A nanobody against an MmcQ/YjbR family protein

An isoleucine on one helix of the target lay among three aromatic side chains of the starting nanobody. The target was a putative DNA-binding protein of the MmcQ/YjbR family from Alphaproteobacteria, and the binder was a VHH of 124 residues. Nothing was measured at the bench; all structures and effects on binding were a model's predictions.

Target sequence: MRYAEIERFCLSLPATSSVVQWGGVHVFKVGGKMFALLSPMEERPQTLAFKVSDDSFHILTQQDGIAPAPYLAKSHWIQLDKLDLMGAKELKAYLTRAHGLIAAGLSKKKRAELGLAL

Starting nanobody: EVQLVESGGGVVQPGRSLRLSCAASGFSISDDTVHWVRQAPGKGLEWIGNIFDDGSTNYNPSLKSLVTISRDDSTNTLYLQMNSLRAEDTAIYYCAKLNFDPRGYYSGSPPFYWGKGTLVTVSS

Computed backbone of the complex, before any changes:
């Protein structure tokens, strides 16, 4: 997926917002908690980091160009060193799962306020 | 229903070669990325490699010279060729694919469909 496609897809997920932080990093959040990080648009190569499940962490970080995300490795975040390491179908599935993993950590009250399914 | 069934495991001598099979049903292996993964006794999961929908392959750098992944779309079967087997290659070998069902992203839906595995024992 291209940079703008990833941005649009992340923002299409329920109750998602974004903010630019840390020198141009696009931070995608659900319920105030981040689930994906897109490098500054001008950076080369452009990178993407996101939350994964425990099994996905161990499988994905052994692939060329995929590593534990800087500062977030213990929380089982991964980083793609370039954006074309996966097909669009696979990447959308991982980003949807990242959103769901973070959303599941919100309180029941917060999820209800945001209209999120359990 | 998606199913993956590994076969071809057994006891082999060091230095020999072995070919494992993964019979898939409920999806076409030409439509998805499918992975080979192994787990040695008492150790974590080790990713071996995958094959993309277009037939291109990607491998764990530590295993790249020892393994080859292929598939036969007409039989919907994935293969893992392993060469120069060593004692540390003793493991249960699984094939796996990503679960694309968005309704299952809550409440413990598994991230991958897995086979039952096939045991490979490398013993002199």
């Amino acid at each position: 997926m291209r940079y703008a496609e990833i941005e649009r897809f992340c923002l299409s997920l329920p109750a998602t917002s974004s903010v630019v932080q840390w020198g141009g990093v696009h931070v995608f959040k659900v319920g105030g908690k981040m689930f994906a990080l897109l490098s500054p648009m001008e950076e080369r190569p452009q990178t993407l980091a996101f939350k994964v499940s425990d099994d996905s962490f161990h499988i994905l970080t052994q692939q060329d160009g995929i590593a534990p995300a800087p500062y977030l490795a213990k929380s089982h975040w991964i980083q793609l060193d370039k954006l074309d390491l996966m097909g669009a179908k696979e990447l959308k599935a991982y980003l949807t799962r990242a959103h769901g993993l973070i959303a599941a950590g919100l309180s029941k009250k917060k999820r209800a306020e945001l209209g999120l399914a359990l | 229903e998606v199913q993956l069934v590994e076969s071809g495991g057994g006891v082999v001598q060091p230095g020999r070669s072995l070919r494992l099979s993964c019979a898939a049903s409920g999806f076409s292996i030409s439509d998805d990325t499918v992975h080979w993964v192994r787990q040695a006794p008492g150790k974590g999961l080790e990713w071996i490699g995958n094959i993309f929908d277009d037939g291109s392959t990607n491998y764990n750098p530590s295993l790249k010279s020892l393994v080859t992944i292929s598939r036969d779309d007409s039989t919907n079967t994935l293969y893992l060729q392993m060469n120069s087997l060593r004692a540390e290659d003793t493991a249960i070998y699984y094939c796996a694919k990503l679960n694309f069902d968005p309704r299952g992203y809550y409440s413990g839906s598994p991230p991958f469909y897995w086979g039952k595995g096939t045991l490979v024992t490398v013993s002199s």

Numbering ran sequentially along each chain, without an antibody scheme. The isoleucine was target I59, and its partners were binder W47 and W114 in the framework and F112 in CDR3. Nearby, binder L45, W47 and N60 hydrogen-bonded to target Q62. Much of CDR3 followed the target's helical surface from K89 to G100, and binder D32 formed a salt bridge with K89. Each trial mutated the template, meaning the best binder so far, and was compared with it.

Trial 1 made Y106→A in CDR3, where the tyrosine had rested against target G100, A117 and L118. What the mutation did, basically, was reduce predicted binding, and the template was kept. The variant could not be placed reliably on the target, so there were no new contacts to read. A methyl group was probably too small to replace the ring.

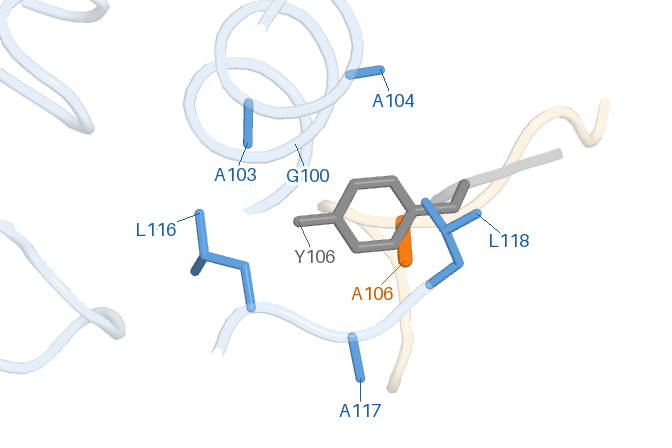
Y106→A near target G100, A117 and L118, with the old side chain gray, the new one orange and target residues blue. In every panel, a dashed line is a polar contact in that particular model; the text counts only contacts that most of the models share.

Trial 2 made N58→K in CDR2, where the asparagine had only grazed target Q63 and D64. Introduced into the binder, the lysine gave a predicted affinity that was improved, and it entered the template. It made slight contact with target D64 and L85. A positive charge near the aspartate was a plausible reason for the gain.

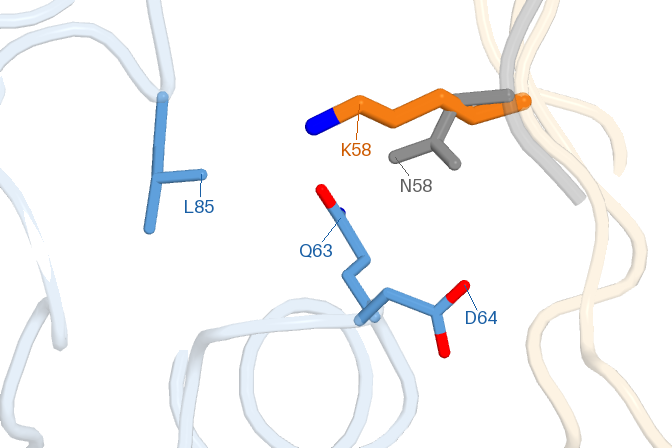
N58→K beside target Q63, D64 and L85.

Trial 3 made N99→Y + F112→H in CDR3. N99 had formed a backbone hydrogen bond with target R97, and F112 had covered target S56 and I59. Per the model, the pair probably impaired recognition of the target, and it was dropped. No dependable pose emerged. A polar histidine may have suited I59 poorly, or the tyrosine may have crowded the loop, but the two effects could not be separated.

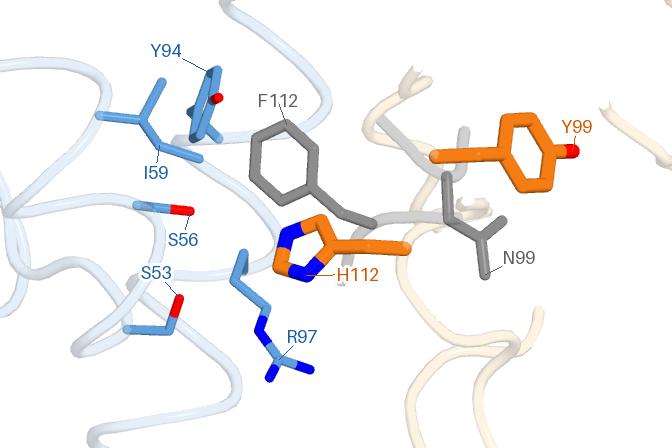
N99→Y + F112→H with target S56, I59, Y94 and R97.

Trial 4 made T33→V in CDR1, where the threonine had both touched and hydrogen-bonded to target E90. In essence, this left predicted binding as it was, and T33 stayed. Valine, similar in shape but without a hydroxyl, still lay against E90, suggesting that the hydrogen bond added little net benefit.

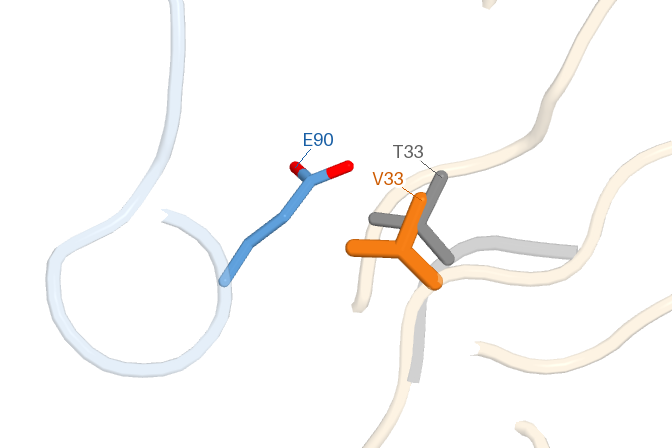
T33→V beside target E90.

Trial 5 made F100→T in CDR3, where the ring had spanned target K89, E90 and A93. With threonine in place, computed affinity improved, and T100 joined K58 in the template. The new side chain touched only A93, and the bond from binder N60 to target Q62 disappeared, so the contacts did not explain the gain. Perhaps a small polar residue fitted better beside two charged ones.

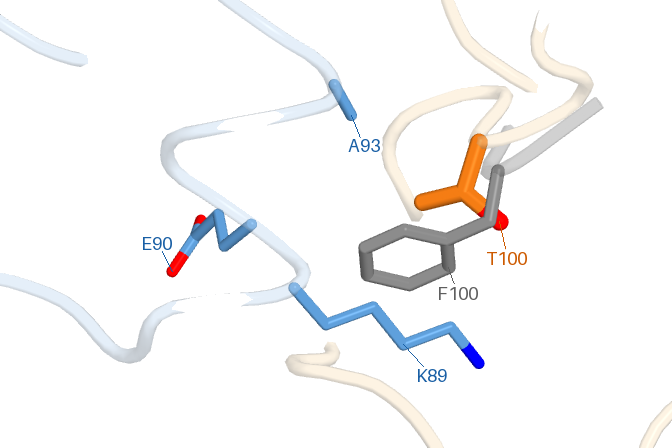
F100→T facing target K89, E90 and A93.

Trial 6 made Y106→F. In this template the tyrosine had hydrogen-bonded to target H99 and leaned on G100 and L118. According to the model, the mutation probably left recognition intact, and it was not adopted. Phenylalanine merely brushed target A117, and binder N99 lost its backbone bond to target R97. Read alongside the alanine variant, this suggested that the ring mattered more than its hydroxyl.

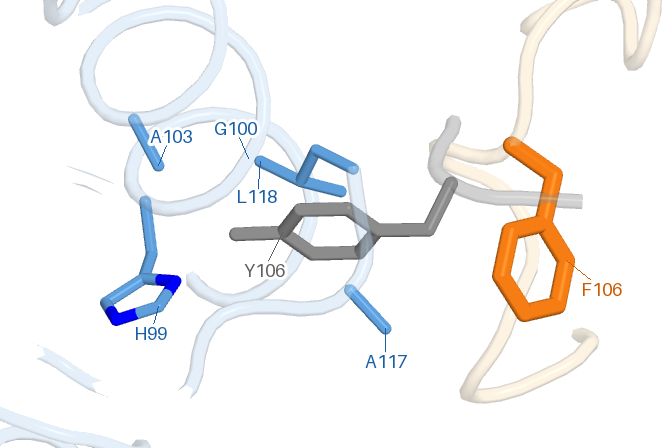
Y106→F near target H99, G100, A117 and L118.

Trial 7 made K58→N + Y105→F. K58 had by now lain against target D64 and hydrogen-bonded to its backbone, while Y105 in CDR3 had covered target G100, L101 and A104. The net effect was to reduce predicted binding, so the template stood. N58 only skimmed target Q63, F105 kept just A104, and the bond between binder N99 and target R97 was lost. Undoing the favorable lysine probably contributed, while the share of F105 remained unknown.

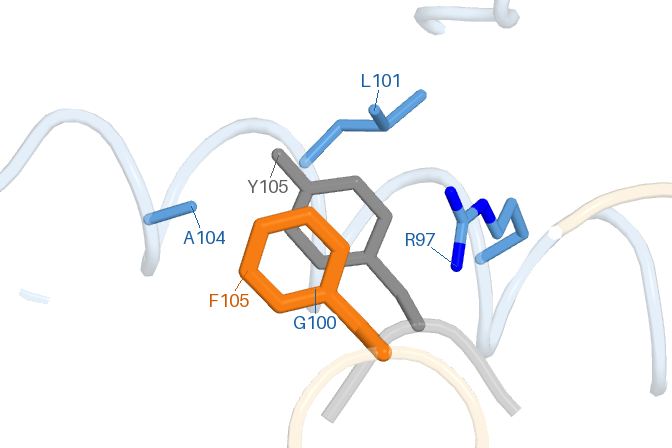
Y105→F near target G100, L101 and A104.

Trial 8 made L98→P + Y105→R in CDR3. The leucine had sat on target A93 and Y94, and the tyrosine on G100, L101 and A104. Together the mutations gave a modelled affinity that was compromised, and neither was kept. P98 met target E90 instead, R105 turned to target P14 and T96, and binder N99 again lost its bond to R97. Proline may have distorted the base of the loop, and arginine may have been ill suited to a largely nonpolar patch.

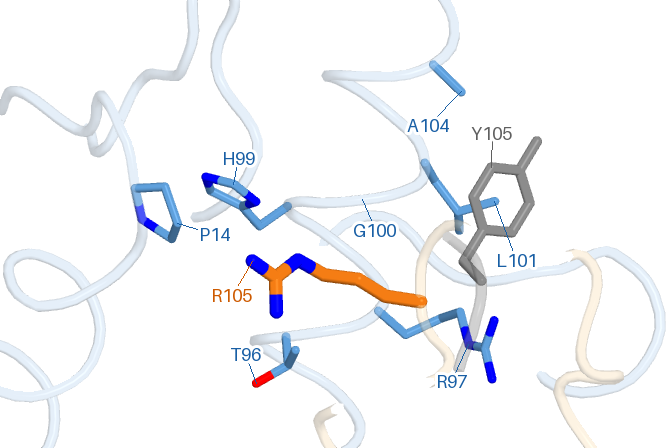
Y105→R with target P14, T96, G100, L101 and A104.

Trial 9 made T33→S + F112→N, replacing the residue bonded to target E90 and the ring over target S56 and I59. The model indicated that recognition was probably impaired, and the template was unchanged. S33 scarcely reached E90, N112 hydrogen-bonded to target S53 and S56, and binder P111 came off target R97. The new polar bonds apparently did not repay the lost packing, including that on I59, although either mutation could have contributed.

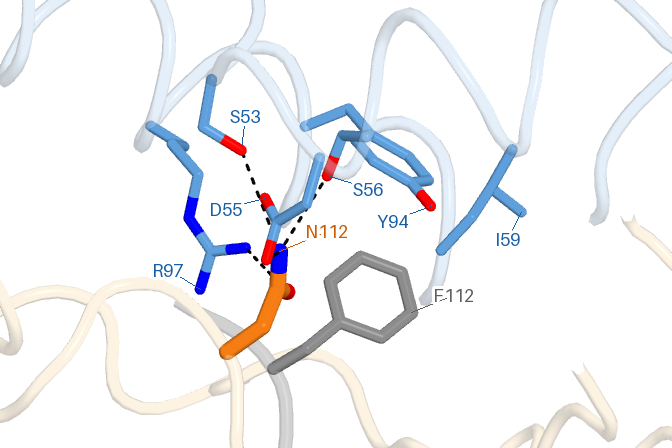
F112→N near target S53, S56 and I59.

Trial 10 made K58→N + Y106→S. The lysine had bonded to the backbone of target D64, and the tyrosine had engaged target H99, G100 and L118. What the pair did was reduce predicted binding sharply, and it was discarded. The complex was too uncertain for contacts to be assigned. The result agreed with the earlier preferences for lysine at 58 and a ring at 106, without dividing the loss between them.

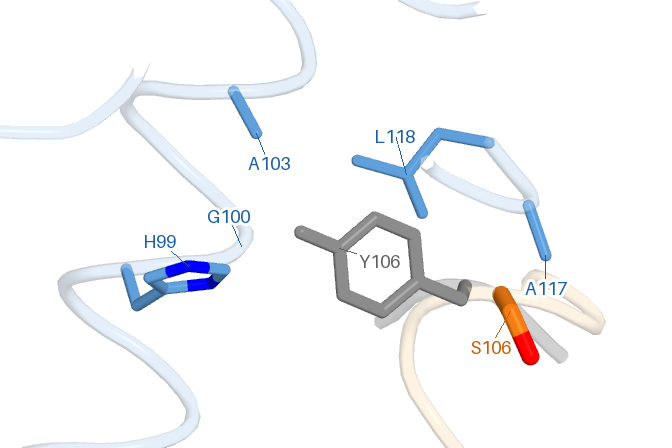
Y106→S near target H99, G100 and L118.

Trial 11 made S56→R in the binder's CDR2, at a serine with no lasting target contact. Introduced there, arginine gave a predicted affinity that was conserved, and the serine was retained. The longer side chain found no steady partner either, so the position probably lay outside the interface.

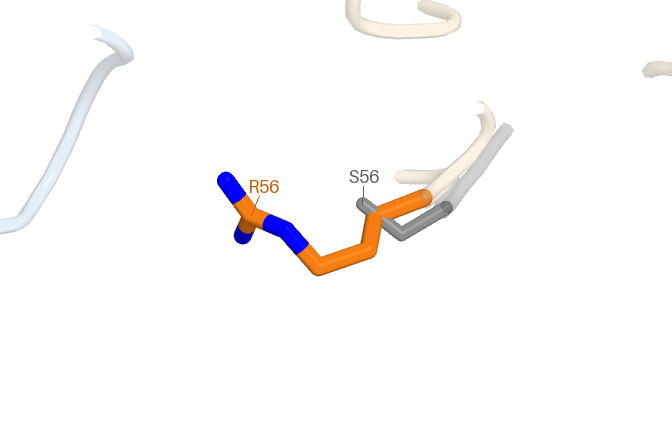
Binder S56→R, with no target residue near enough to draw.

Trial 12 repeated T33→V, now alongside K58 and T100, again removing the hydroxyl bonded to target E90. Per the model, recognition probably remained intact, and the template stayed. Valine still touched E90. Elsewhere, binder N60 regained its bond to target Q62, and binder S109 and P110 formed backbone bonds with target R97, while binder K58 and N99 lost theirs to D64 and R97. These shifts may have roughly cancelled.

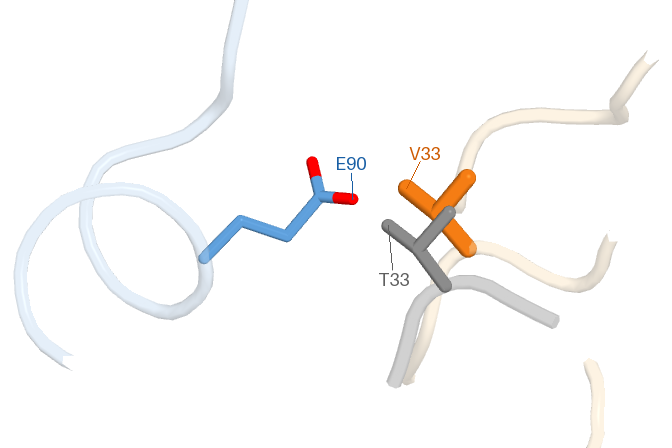
T33→V next to target E90.

Trial 13 made G104→V in CDR3, where the glycine had no consistent contact with the target. Basically, this left computed binding where it was, and it was not carried forward. Valine just reached target R97, and the bond from binder N60 to target Q62 reappeared. The loop seemed to have room for a side chain but little use for this one.

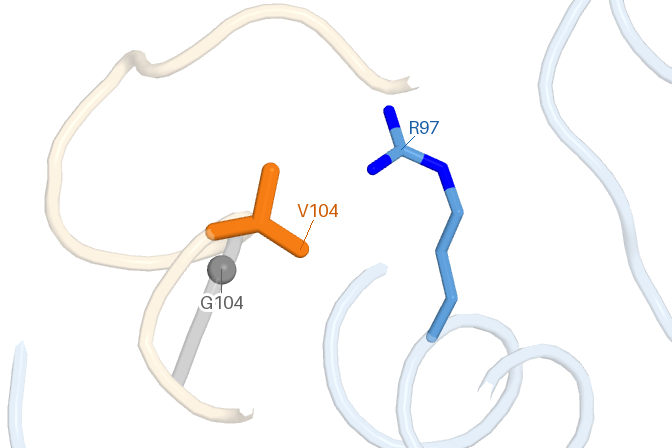
G104→V near target R97.

Trial 14 made Y105→V + F112→W. The tyrosine had lain over target G100, L101 and A104, and the phenylalanine over target S56 and I59. Introduced together, they gave a predicted affinity that was greatly improved, and both entered the template. V105 settled against target R97 and G100, while W112 stayed on I59 and hydrogen-bonded to S56. Binder N60 recovered its bond to target Q62, and binder N99 lost its bond to R97. Tryptophan offers a broad nonpolar face and an NH donor, which plausibly suited an isoleucine beside a serine, but neither mutation was tested alone.

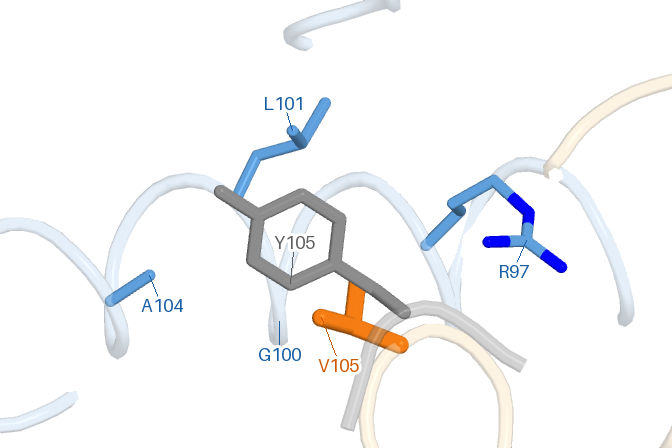
Y105→V near target R97, G100, L101 and A104.

Trial 15 made H35→G + L98→M. H35 in CDR1 had lightly touched target I59, Q63 and E90, and L98 had rested on target Y94. By the model's account, the pair probably impaired recognition severely, and it was rejected. G35 had no stable contact, while M98 touched both E90 and Y94. Hydrogen bonds even appeared from binder D31, K58 and Y106 to target K89, L85 and H99, respectively, so the contacts did not account for the loss. Glycine may have left a cavity or loosened the fold, or methionine may have fitted less snugly.

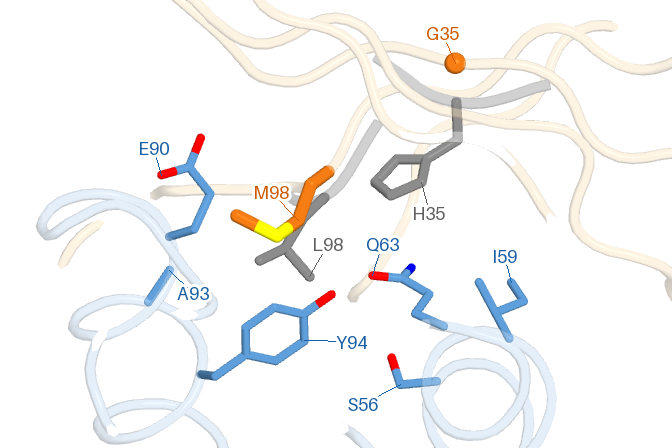
H35→G + L98→M with target I59, Q63, E90 and Y94.

Trial 16 repeated binder S56→R on the updated template, where the serine still lacked a steady partner. What it did was leave predicted binding as it was, and the template stood. Binder P61 gained contact with target D64, but the arginine remained unengaged, again suggesting a peripheral position.

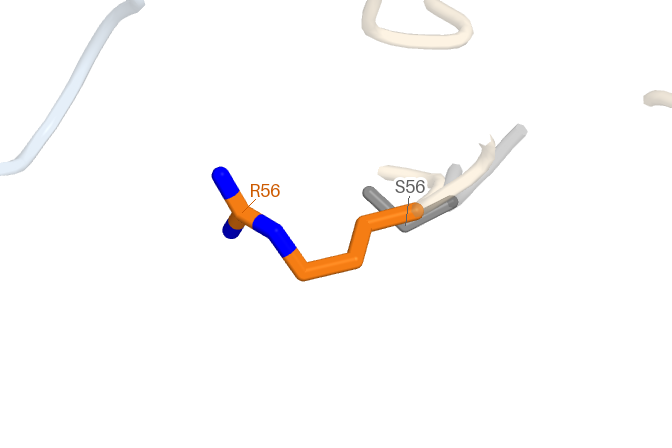
Binder S56→R, with no target residue within drawing distance.

Trial 17 made T33→H, at the threonine that touched and hydrogen-bonded to target E90. With histidine there, expected affinity was compromised, and T33 was kept. Histidine made the same kinds of contact with E90, so these did not explain the decline. Since valine had been tolerated, the larger ring may have been harder to accommodate.

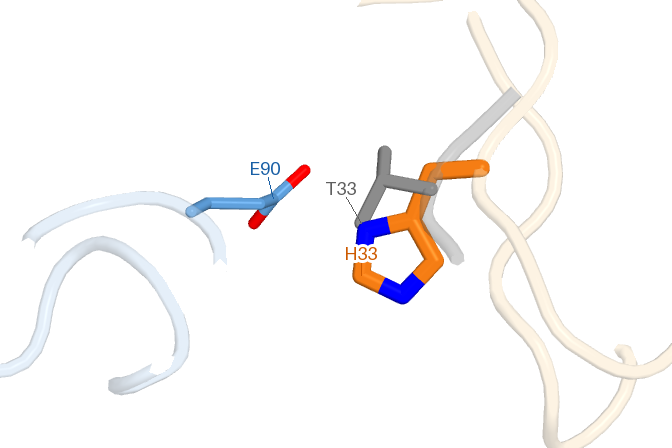
T33→H beside target E90.

The best design overall was that of trial 14, carrying N58→K + F100→T + Y105→V + F112→W. It was predicted to bind far better than the start, with moderate confidence in its modelled interface.

Final nanobody: EVQLVESGGGVVQPGRSLRLSCAASGFSISDDTVHWVRQAPGKGLEWIGNIFDDGSTKYNPSLKSLVTISRDDSTNTLYLQMNSLRAEDTAIYYCAKLNTDPRGVYSGSPPWYWGKGTLVTVSS

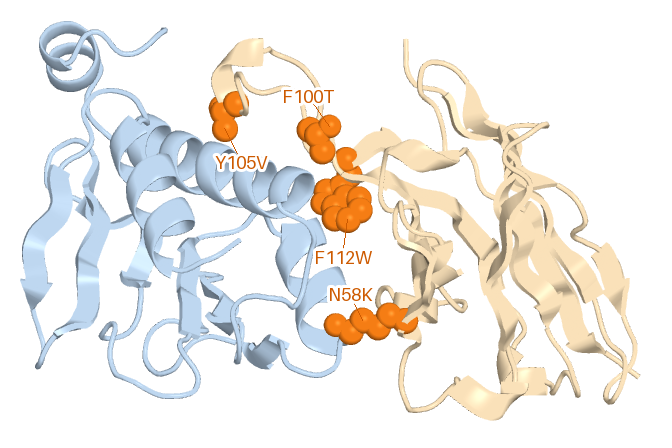
The whole final complex, with the target pale blue, the binder pale orange and the side chains that differ from the start as orange spheres.

For this target, the predictions favored a nonpolar enclosure around I59, built from binder V37, W47, W112 and W114, with W112 also bonding to target S56. Polar contacts lay around it: binder L45, W47 and N60 with target Q62, a lysine at 58 near target D64, and binder D32 with target K89. Along the target surface from K89 to G100, they favored a small branched residue at binder position 33, leucine at 98, threonine over phenylalanine at 100 and, in company with W112, valine at 105, which joined P111 against target R97. At binder position 106, either tyrosine or phenylalanine served.

The predictions argued against a small residue at 106 or histidine at 33. On the evidence of paired mutations only, they also disfavored histidine or asparagine at 112, proline or methionine at 98, arginine at 105 and glycine at 35. Side chains that matched the local size and polarity seemed a better guide to predicted binding than added hydrogen bonds.